# Shaping a nanobody against a Mesorhizobium transposase

The starting design was a 113-residue nanobody set against a largely helical surface of a Mesorhizobium transposase, possibly just one domain of that protein.

Target: MPRNHVERLEEFREILVATRREGVRNVHHTRDAMRASGFQIGDGDGSSYGAKLKELQEEIEAVDRALEDEKRLALALERAAQPRRPIKPRIVKGT

Starting nanobody: DVQLVESGGGLVQPGGSLRLSCAASESFFSVFVMAWYRQGPGEQRELVAVIYPDGTPNYADSVKGRFTISRDNAKNMVYLLMSNLRPEDTAVYYCNRYPYGPWGQGTQVTVSS

The two are predicted to dock like this:
């Protein structure tokens, strides 16, 4: 069923977004915890961190393109299952 | 779901060195802070070092200057190079995503003459 494909992609997208959010939270919370505990703080500035997020964001965008494709396919299949031209009451045709 | 496999432990004399490895099967491993922990005989598990996605490390005072944590995000690997080992470094060493479990089997490091 085309509806099942869309639903599975949406679920996968939610997993990717949750992973992105967790990664960001994880880094910030770790830096705060290390500072509070007296662990030596490194000198990272976050620039390489942004590059790591890019790969995950590209996957999310690929899922969005796949969602768009599945929705178009489902619509096309729905239209193909219907009469292309409804049978009209033929008063109009004349007769 | 995360699977982590630690290896590289063994018996070593005081002053010696070992390199521990941690292989992760997790997708997008590269966006998470990873950590090494250890648990000595009769002791609580303690944090030894963390490594951020960009490779920045933080260390416990007890190992600072002797241990080096590193990561290879392309291979989903984390390493702990231990130098100038002391008997008190004897423990089972665990790798995991900071700060949570689950915990694997770990790898035993024994420093004894």

Numbering is sequential along each chain and follows no antibody scheme. All structures and outcomes here were predicted computationally, and none was checked by experiment.

In the binder's CDR1 loop, F28 lay against target L16, L56 and E59, while F32 and V33 covered the helix running from target T19 to T30. CDR2 reached target V27, M34 and the region around S48, and framework residue L47 rested on target M34 and F39. In CDR3, R97 formed a salt bridge with target E22. Each trial mutated the running best, initially this design, and was compared with it.

## Trial 1: V31S, P53I, R97K

According to the structural model, V31S, P53I and R97K together sharply decreased binding. No reliable pose emerged, so there were no new contacts to interpret. The mutations had replaced a lightly touching valine, a proline packed against target V27, Y49 and K52, and the arginine paired with target E22. The starting design stayed.

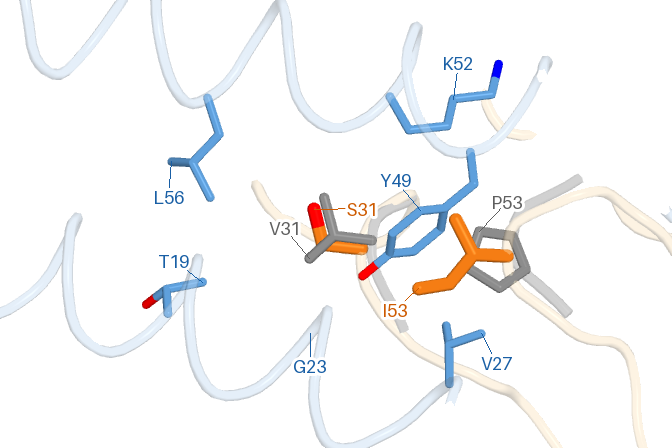
V31S and P53I overlaid on the earlier pose near target V27, Y49 and K52, with old side chains gray, new ones orange and target residues blue. These views use one predicted model apiece and draw its polar contacts as dashes; the text counts only contacts that most of the models share.

## Trial 2: F28Y, Y52F, R97T

The F28Y, Y52F, R97T variant was predicted to be better able to bind, and became the running best. Without its hydroxyl, binder residue 52 moved from target V27, T30 and R31 to M34 and G44 through G46. Binder Y28 packed on target L16 and T19, and T97 gave up the salt bridge. Binder V31 also gained a backbone hydrogen bond to target Y49. This resettling may have outweighed the lost charge pair.

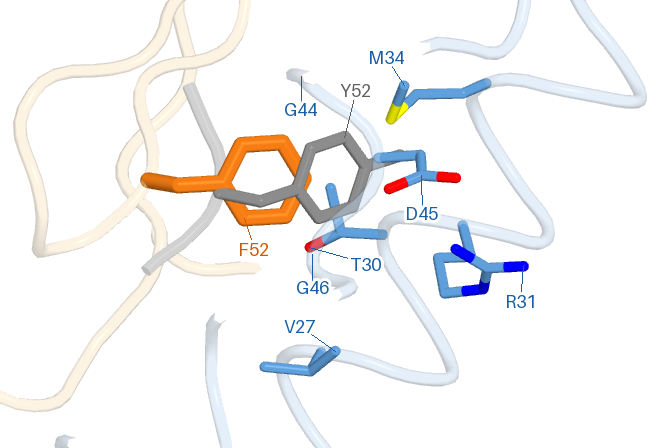
Y52F among target V27, T30, R31, M34 and D45.

## Trial 3: P53F, D54F

As I read the prediction, P53F with D54F was a large loss for binding, and the pair was dropped. Binder P53 had packed on target Y49, and D54 had hydrogen-bonded to target S48. The variant could not be placed with confidence, perhaps because two rings overcrowded this CDR2 turn.

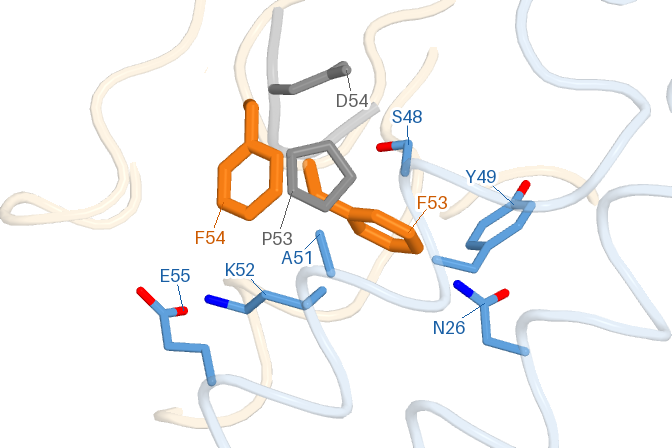
P53F and D54F near target S48, Y49 and K52.

## Trial 4: S30Y, V31I, P53G, D54G

From what the model said, S30Y, V31I, P53G and D54G likely enhanced binding, and all were carried forward. In CDR1, Y30 lay along target K52 and E55, where serine had only grazed K52. Binder I31 traded valine's contacts with target T19 and Y49 for G23 and L56, keeping K52, and Y28 gained a hydrogen bond to target E59.

In CDR2, the backbones of G54 and G55 hydrogen-bonded to target S48. Glycine's flexibility plausibly let the turn settle against the helix, though no mutation was tested alone.

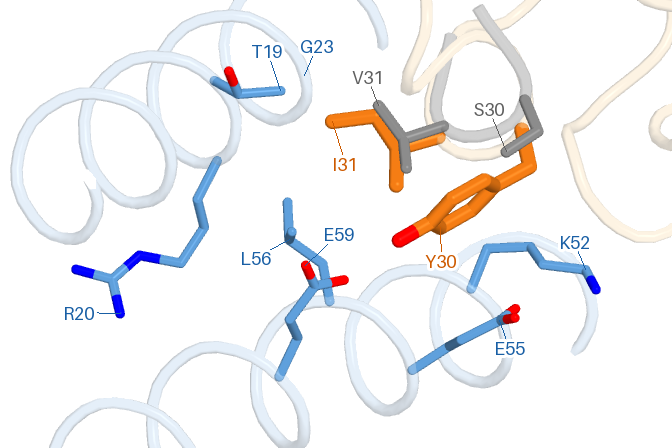
V31I and S30Y beside target G23, K52, E55 and L56.

## Trial 5: Y28L, T97R, Y98S

According to the model, Y28L, T97R and Y98S left binding about the same, and were not kept. Binder L28 retained the packing on target L16, T19 and L56 but could not hydrogen-bond to E59, which binder Y30 now did instead. The restored R97 paired with target E22, while S98 lost tyrosine's contacts with target N26 and H29. Gains and losses may have cancelled.

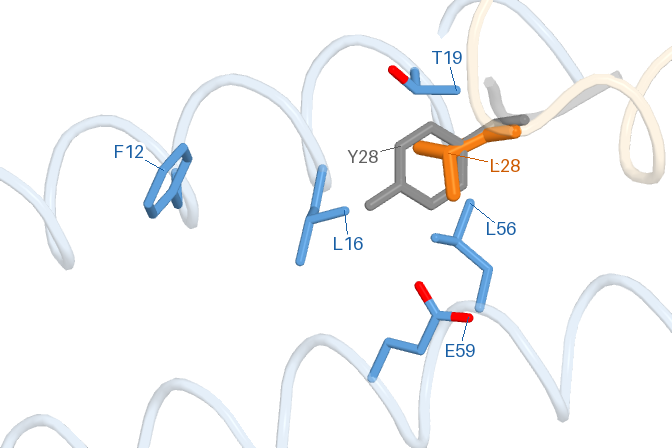
Y28L facing target L16, T19, L56 and E59.

## Trial 6: T97R, Y98N

The T97R, Y98N variant was expected to bind better, and became the running best. Binder R97 made a salt bridge with target E22 and a backbone hydrogen bond to N26, to which threonine had also bonded. Binder N98 held no lasting contact, giving up tyrosine's hold on target N26 and H29. The charge pair is a tempting explanation, but it also appeared in trial 5, so retaining Y28 or having asparagine at 98 may have mattered.

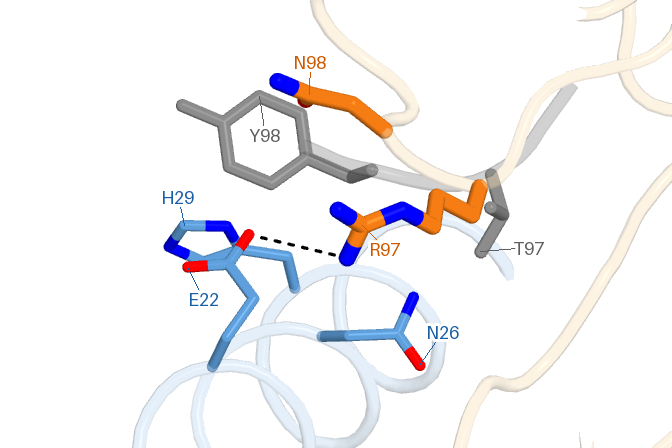
T97R and Y98N near target E22, N26 and H29.

## Trial 7: I31V, F32Y, Y59F, P99G

To my eye, I31V, F32Y, Y59F and P99G amounted to a predicted loss for binding, and were discarded. The shorter binder V31 only brushed the site where isoleucine had packed on target G23, K52, L53 and L56. Binder Y32 gained a hydrogen bond to target E22 but left T19. Binder G99 lost proline's packing on target H29 and A33, and position 59 still only grazed target F39. The new polar contacts apparently could not repay the lost packing.

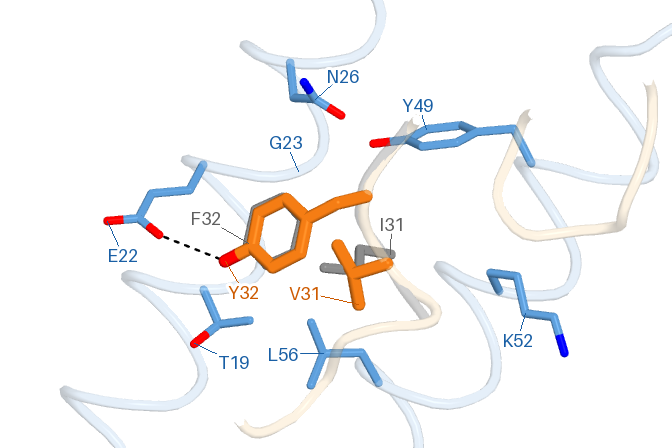
I31V and F32Y near target T19, E22, G23 and L56.

## Trial 8: Y30M, I31Y

Going by the model, Y30M with I31Y likely diminished binding, so the running best stood. Binder M30 kept only a faint touch on target K52 and none on E55. Binder Y31 left target G23 and L53 and hydrogen-bonded to E59, while Y28 lost both E59 and L56. The new ring seemed to displace an existing contact more than add one.

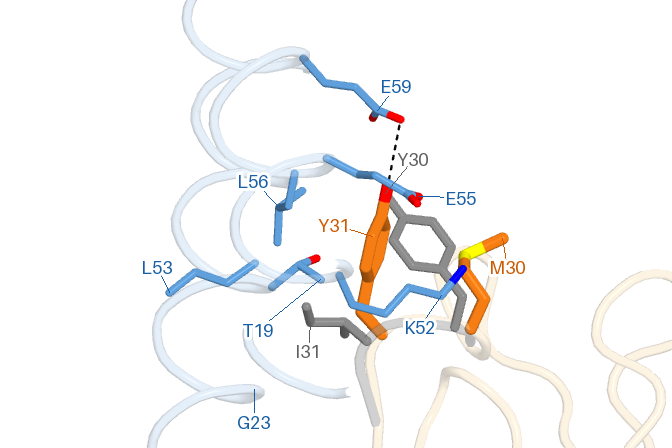
I31Y and Y30M around target K52, E55, L56 and E59.

## Trial 9: Y28W, Y30V, Y59F

According to the structural model, Y28W, Y30V and Y59F decreased binding, and were set aside. Binder W28 covered tyrosine's patch plus target E55 but made no hydrogen bond to E59. Binder V30 reached only target K52, I31 slipped off target L53 and L56, and F59 stayed peripheral. A larger ring may have come at the expense of its neighbours' fit.

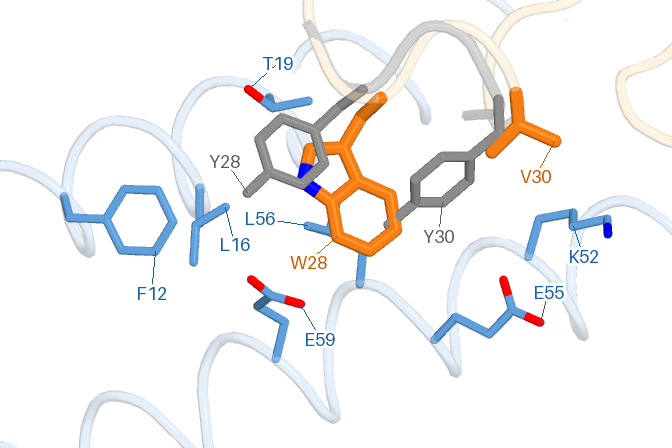
Y28W and Y30V beside target L16, K52, E55 and E59.

## Trial 10: F32T, G53Y

The F32T, G53Y variant was predicted to be far less able to bind, and was rejected. Binder F32 had spanned target T19, E22, G23 and N26, whereas threonine reached just G23 and Y49. Binder Y53 packed on target K52, which glycine had grazed, but Y28 lost target L56 and E59. Either removing the CDR1 ring or enlarging the CDR2 turn could have unsettled the fit.

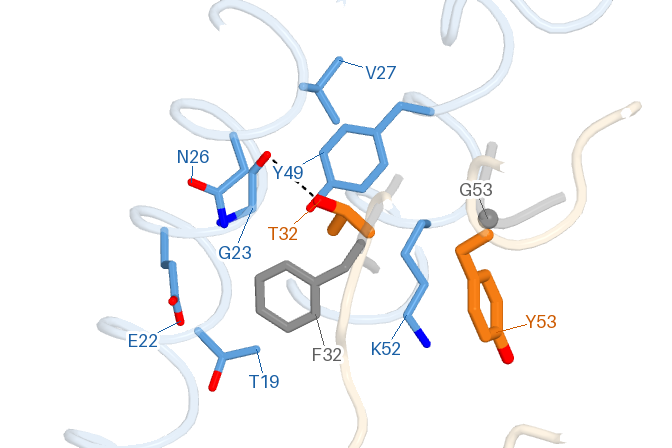
F32T and G53Y near target G23, N26, Y49 and K52.

## Trial 11: G54N, P99L

The way I see it, G54N with P99L was a modelled loss for binding, and neither was kept. Binder N54 lacked glycine's backbone hydrogen bond to target S48, and L99 retained target H29 but lost A33. Glycine and proline both shape loops, so altered backbone geometry is a plausible cause.

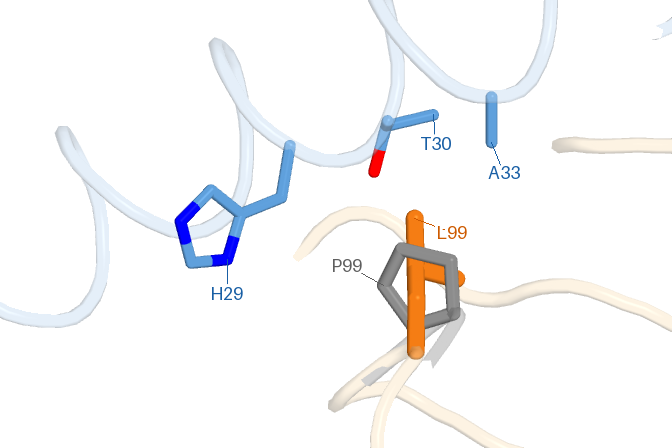
P99L beside target H29, T30 and A33.

## Trial 12: Y28I, F52I

From what the model said, Y28I with F52I likely diminished binding greatly, and the running best held. Binder I28 kept target T19 and L56 but lost L16 and E59. Binder I52 abandoned target M34 and D45, and the bond from binder G54 to target S48 disappeared. Since leucine at 28 had been tolerated in trial 5, suspicion leans toward the lost ring at 52, although isoleucine also packs differently from leucine.

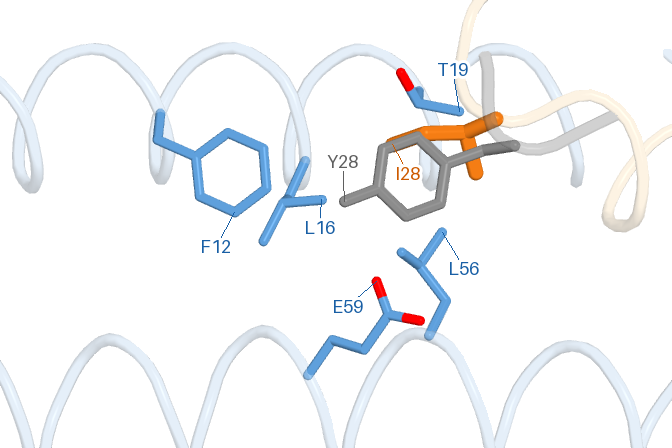
Y28I facing target L16, T19, L56 and E59.

## Trial 13: I31L, V33K, Y59W, P99V

According to the model, I31L, V33K, Y59W and P99V severely decreased binding, and were dropped. The prediction settled on no trustworthy pose. Binder V33 had packed on target V27 and T30, an awkward place for a charged lysine, but the packing residues I31 and P99 and the peripheral Y59 changed too, leaving the cause open.

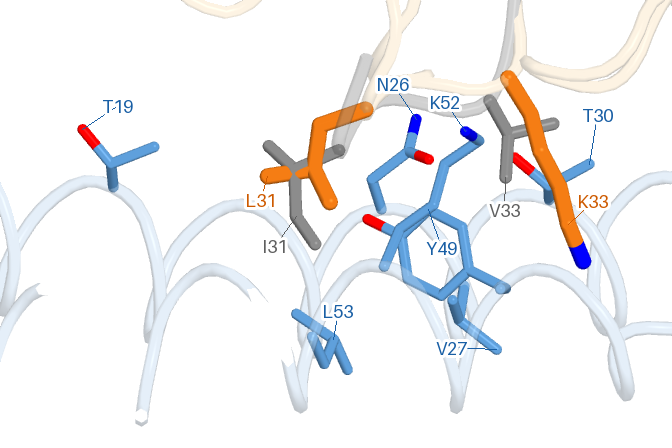
I31L and V33K near target N26, V27, T30 and L53.

## Trial 14: T56S, Y59F, R97L

The T56S, Y59F, R97L variant was predicted to be about as able to bind, and was not adopted. Binder S56 replaced threonine's packing on target D45 with hydrogen bonds to D45 and S48, while F59 still only skimmed target F39. Binder L97 lost the salt bridge but kept its backbone bond to target N26. Either the charge pair mattered little or serine compensated.

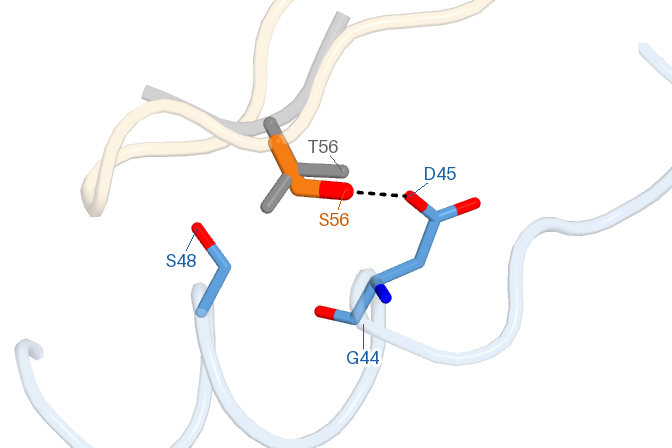
T56S beside target G44, D45 and S48.

## Trial 15: V33R, Y100K

As I read the model, V33R with Y100K was a loss for binding, so both were discarded. Binder R33 kept valine's contacts with target N26, V27 and T30, and K100 still touched target H29, but neither charge found a salt bridge. Binder Y30 lost target E55, and I31 lost target G23 and L53, suggesting that the longer residue at 33 disturbed CDR1.

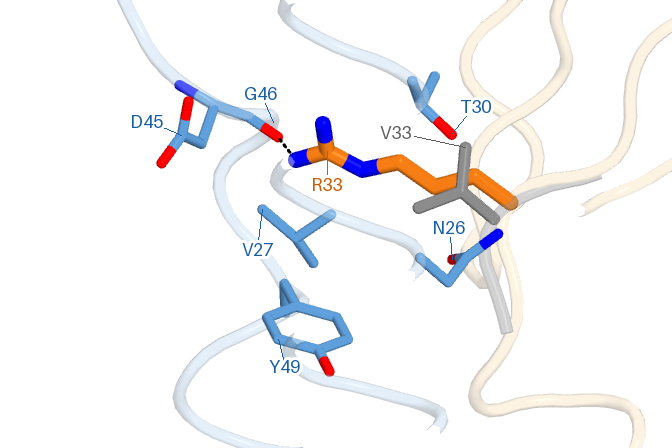
V33R near target N26, V27, T30 and Y49.

## Trial 16: Y59L, Y100N

Going by the prediction, Y59L with Y100N likely had little effect on binding, and the running best remained. Binder L59 grazed target F39 as tyrosine had, and N100 let go of target H29. Neither ring appeared to carry much of the interface.

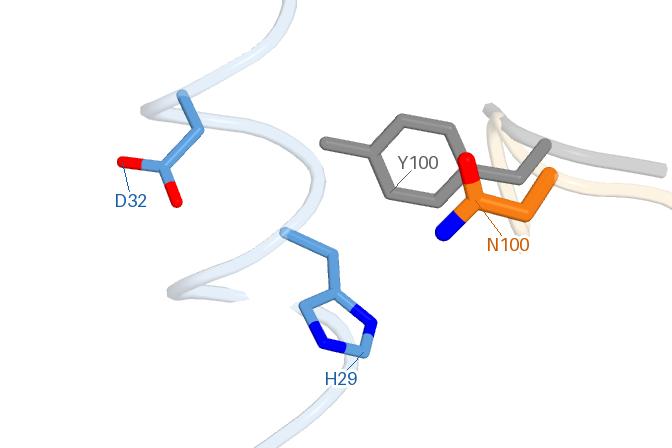
Y100N near target H29 and D32.

## Trial 17: I31F, F52Y, G54Q, R97T

According to the structural model, I31F, F52Y, G54Q and R97T strongly decreased binding, and were rejected. Binder F31 extended isoleucine's contacts to target T19, R20 and Y49, and Q54 added packing on target S48 and K52. However, binder Y52 left target M34 and hydrogen-bonded to R31. Binder T97 lost the salt bridge, and the binder's acidic D1 came close to target E22. Repulsion or crowding may have contributed, but the contacts do not explain so large a drop.

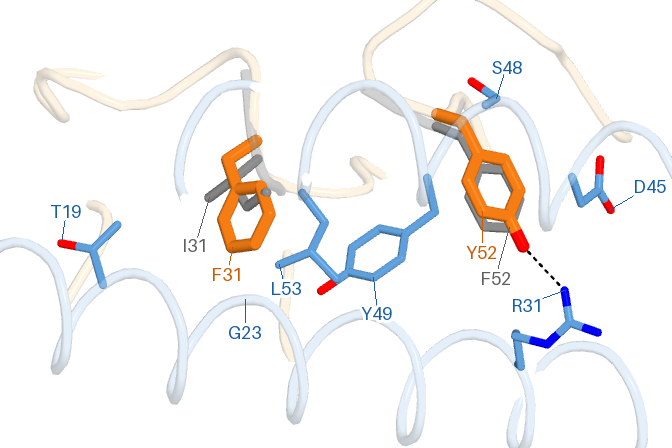
I31F and F52Y among target G23, R31, D45 and Y49.

## Trial 18: Y28K, R97L

The Y28K, R97L variant was expected to be less able to bind, and was not kept. Binder K28 formed a salt bridge with target E59 and still touched L16 and T19, but lost L56. Binder L97 again gave up target E22. As R97L had been tolerated in trial 14, albeit with different companions, the likelier cost was replacing a ring with a charge on a partly hydrophobic patch.

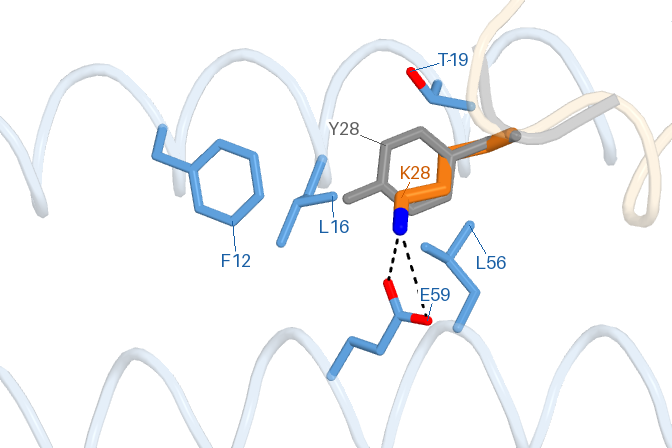
Y28K facing target L16, T19, L56 and E59.

## What the target wants from a binder

The best design overall came from trial 6. It carried F28Y, S30Y, V31I, Y52F, P53G, D54G and Y98N, with R97 restored. It was predicted to bind far better than the start, though confidence in its interface was only moderate.

Final nanobody: DVQLVESGGGLVQPGGSLRLSCAASESYFYIFVMAWYRQGPGEQRELVAVIFGGGTPNYADSVKGRFTISRDNAKNMVYLLMSNLRPEDTAVYYCNRNPYGPWGQGTQVTVSS

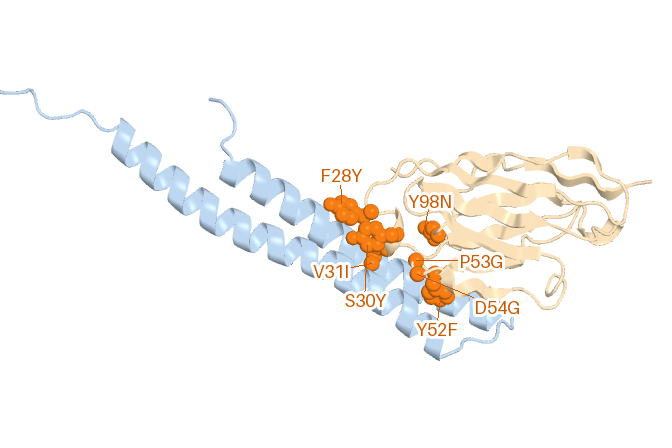
The final complex, with the target pale blue, the binder pale orange and side chains that differ from the start as orange spheres.

Most mutations were tested in groups, so these preferences are inferences. The predictions favored a closely packed CDR1: tyrosine at 28 to cover target L16 and L56 and bond to E59, tyrosine at 30 along target K52 and E55, isoleucine at 31 against target G23, L53 and L56, phenylalanine at 32 across target T19 to N26, and a small valine at 33.

In CDR2, they favored phenylalanine at 52 on target M34 and D45, followed by glycines that let the backbone reach target S48. Binder L47, V50 and N58, never varied, also covered target M34. In CDR3, they favored proline at 99 against target H29 and A33. Arginine at 97 suited target E22 but appeared replaceable, and binder positions 59 and 100 were permissive.

The predictions argued against bulk at binder positions 53 and 54, rings at 31, positive charges at 28 or 33, and loss of the rings at 30, 32 or 52. An added hydrogen bond or salt bridge seldom appeared to be worth the packing given up for it.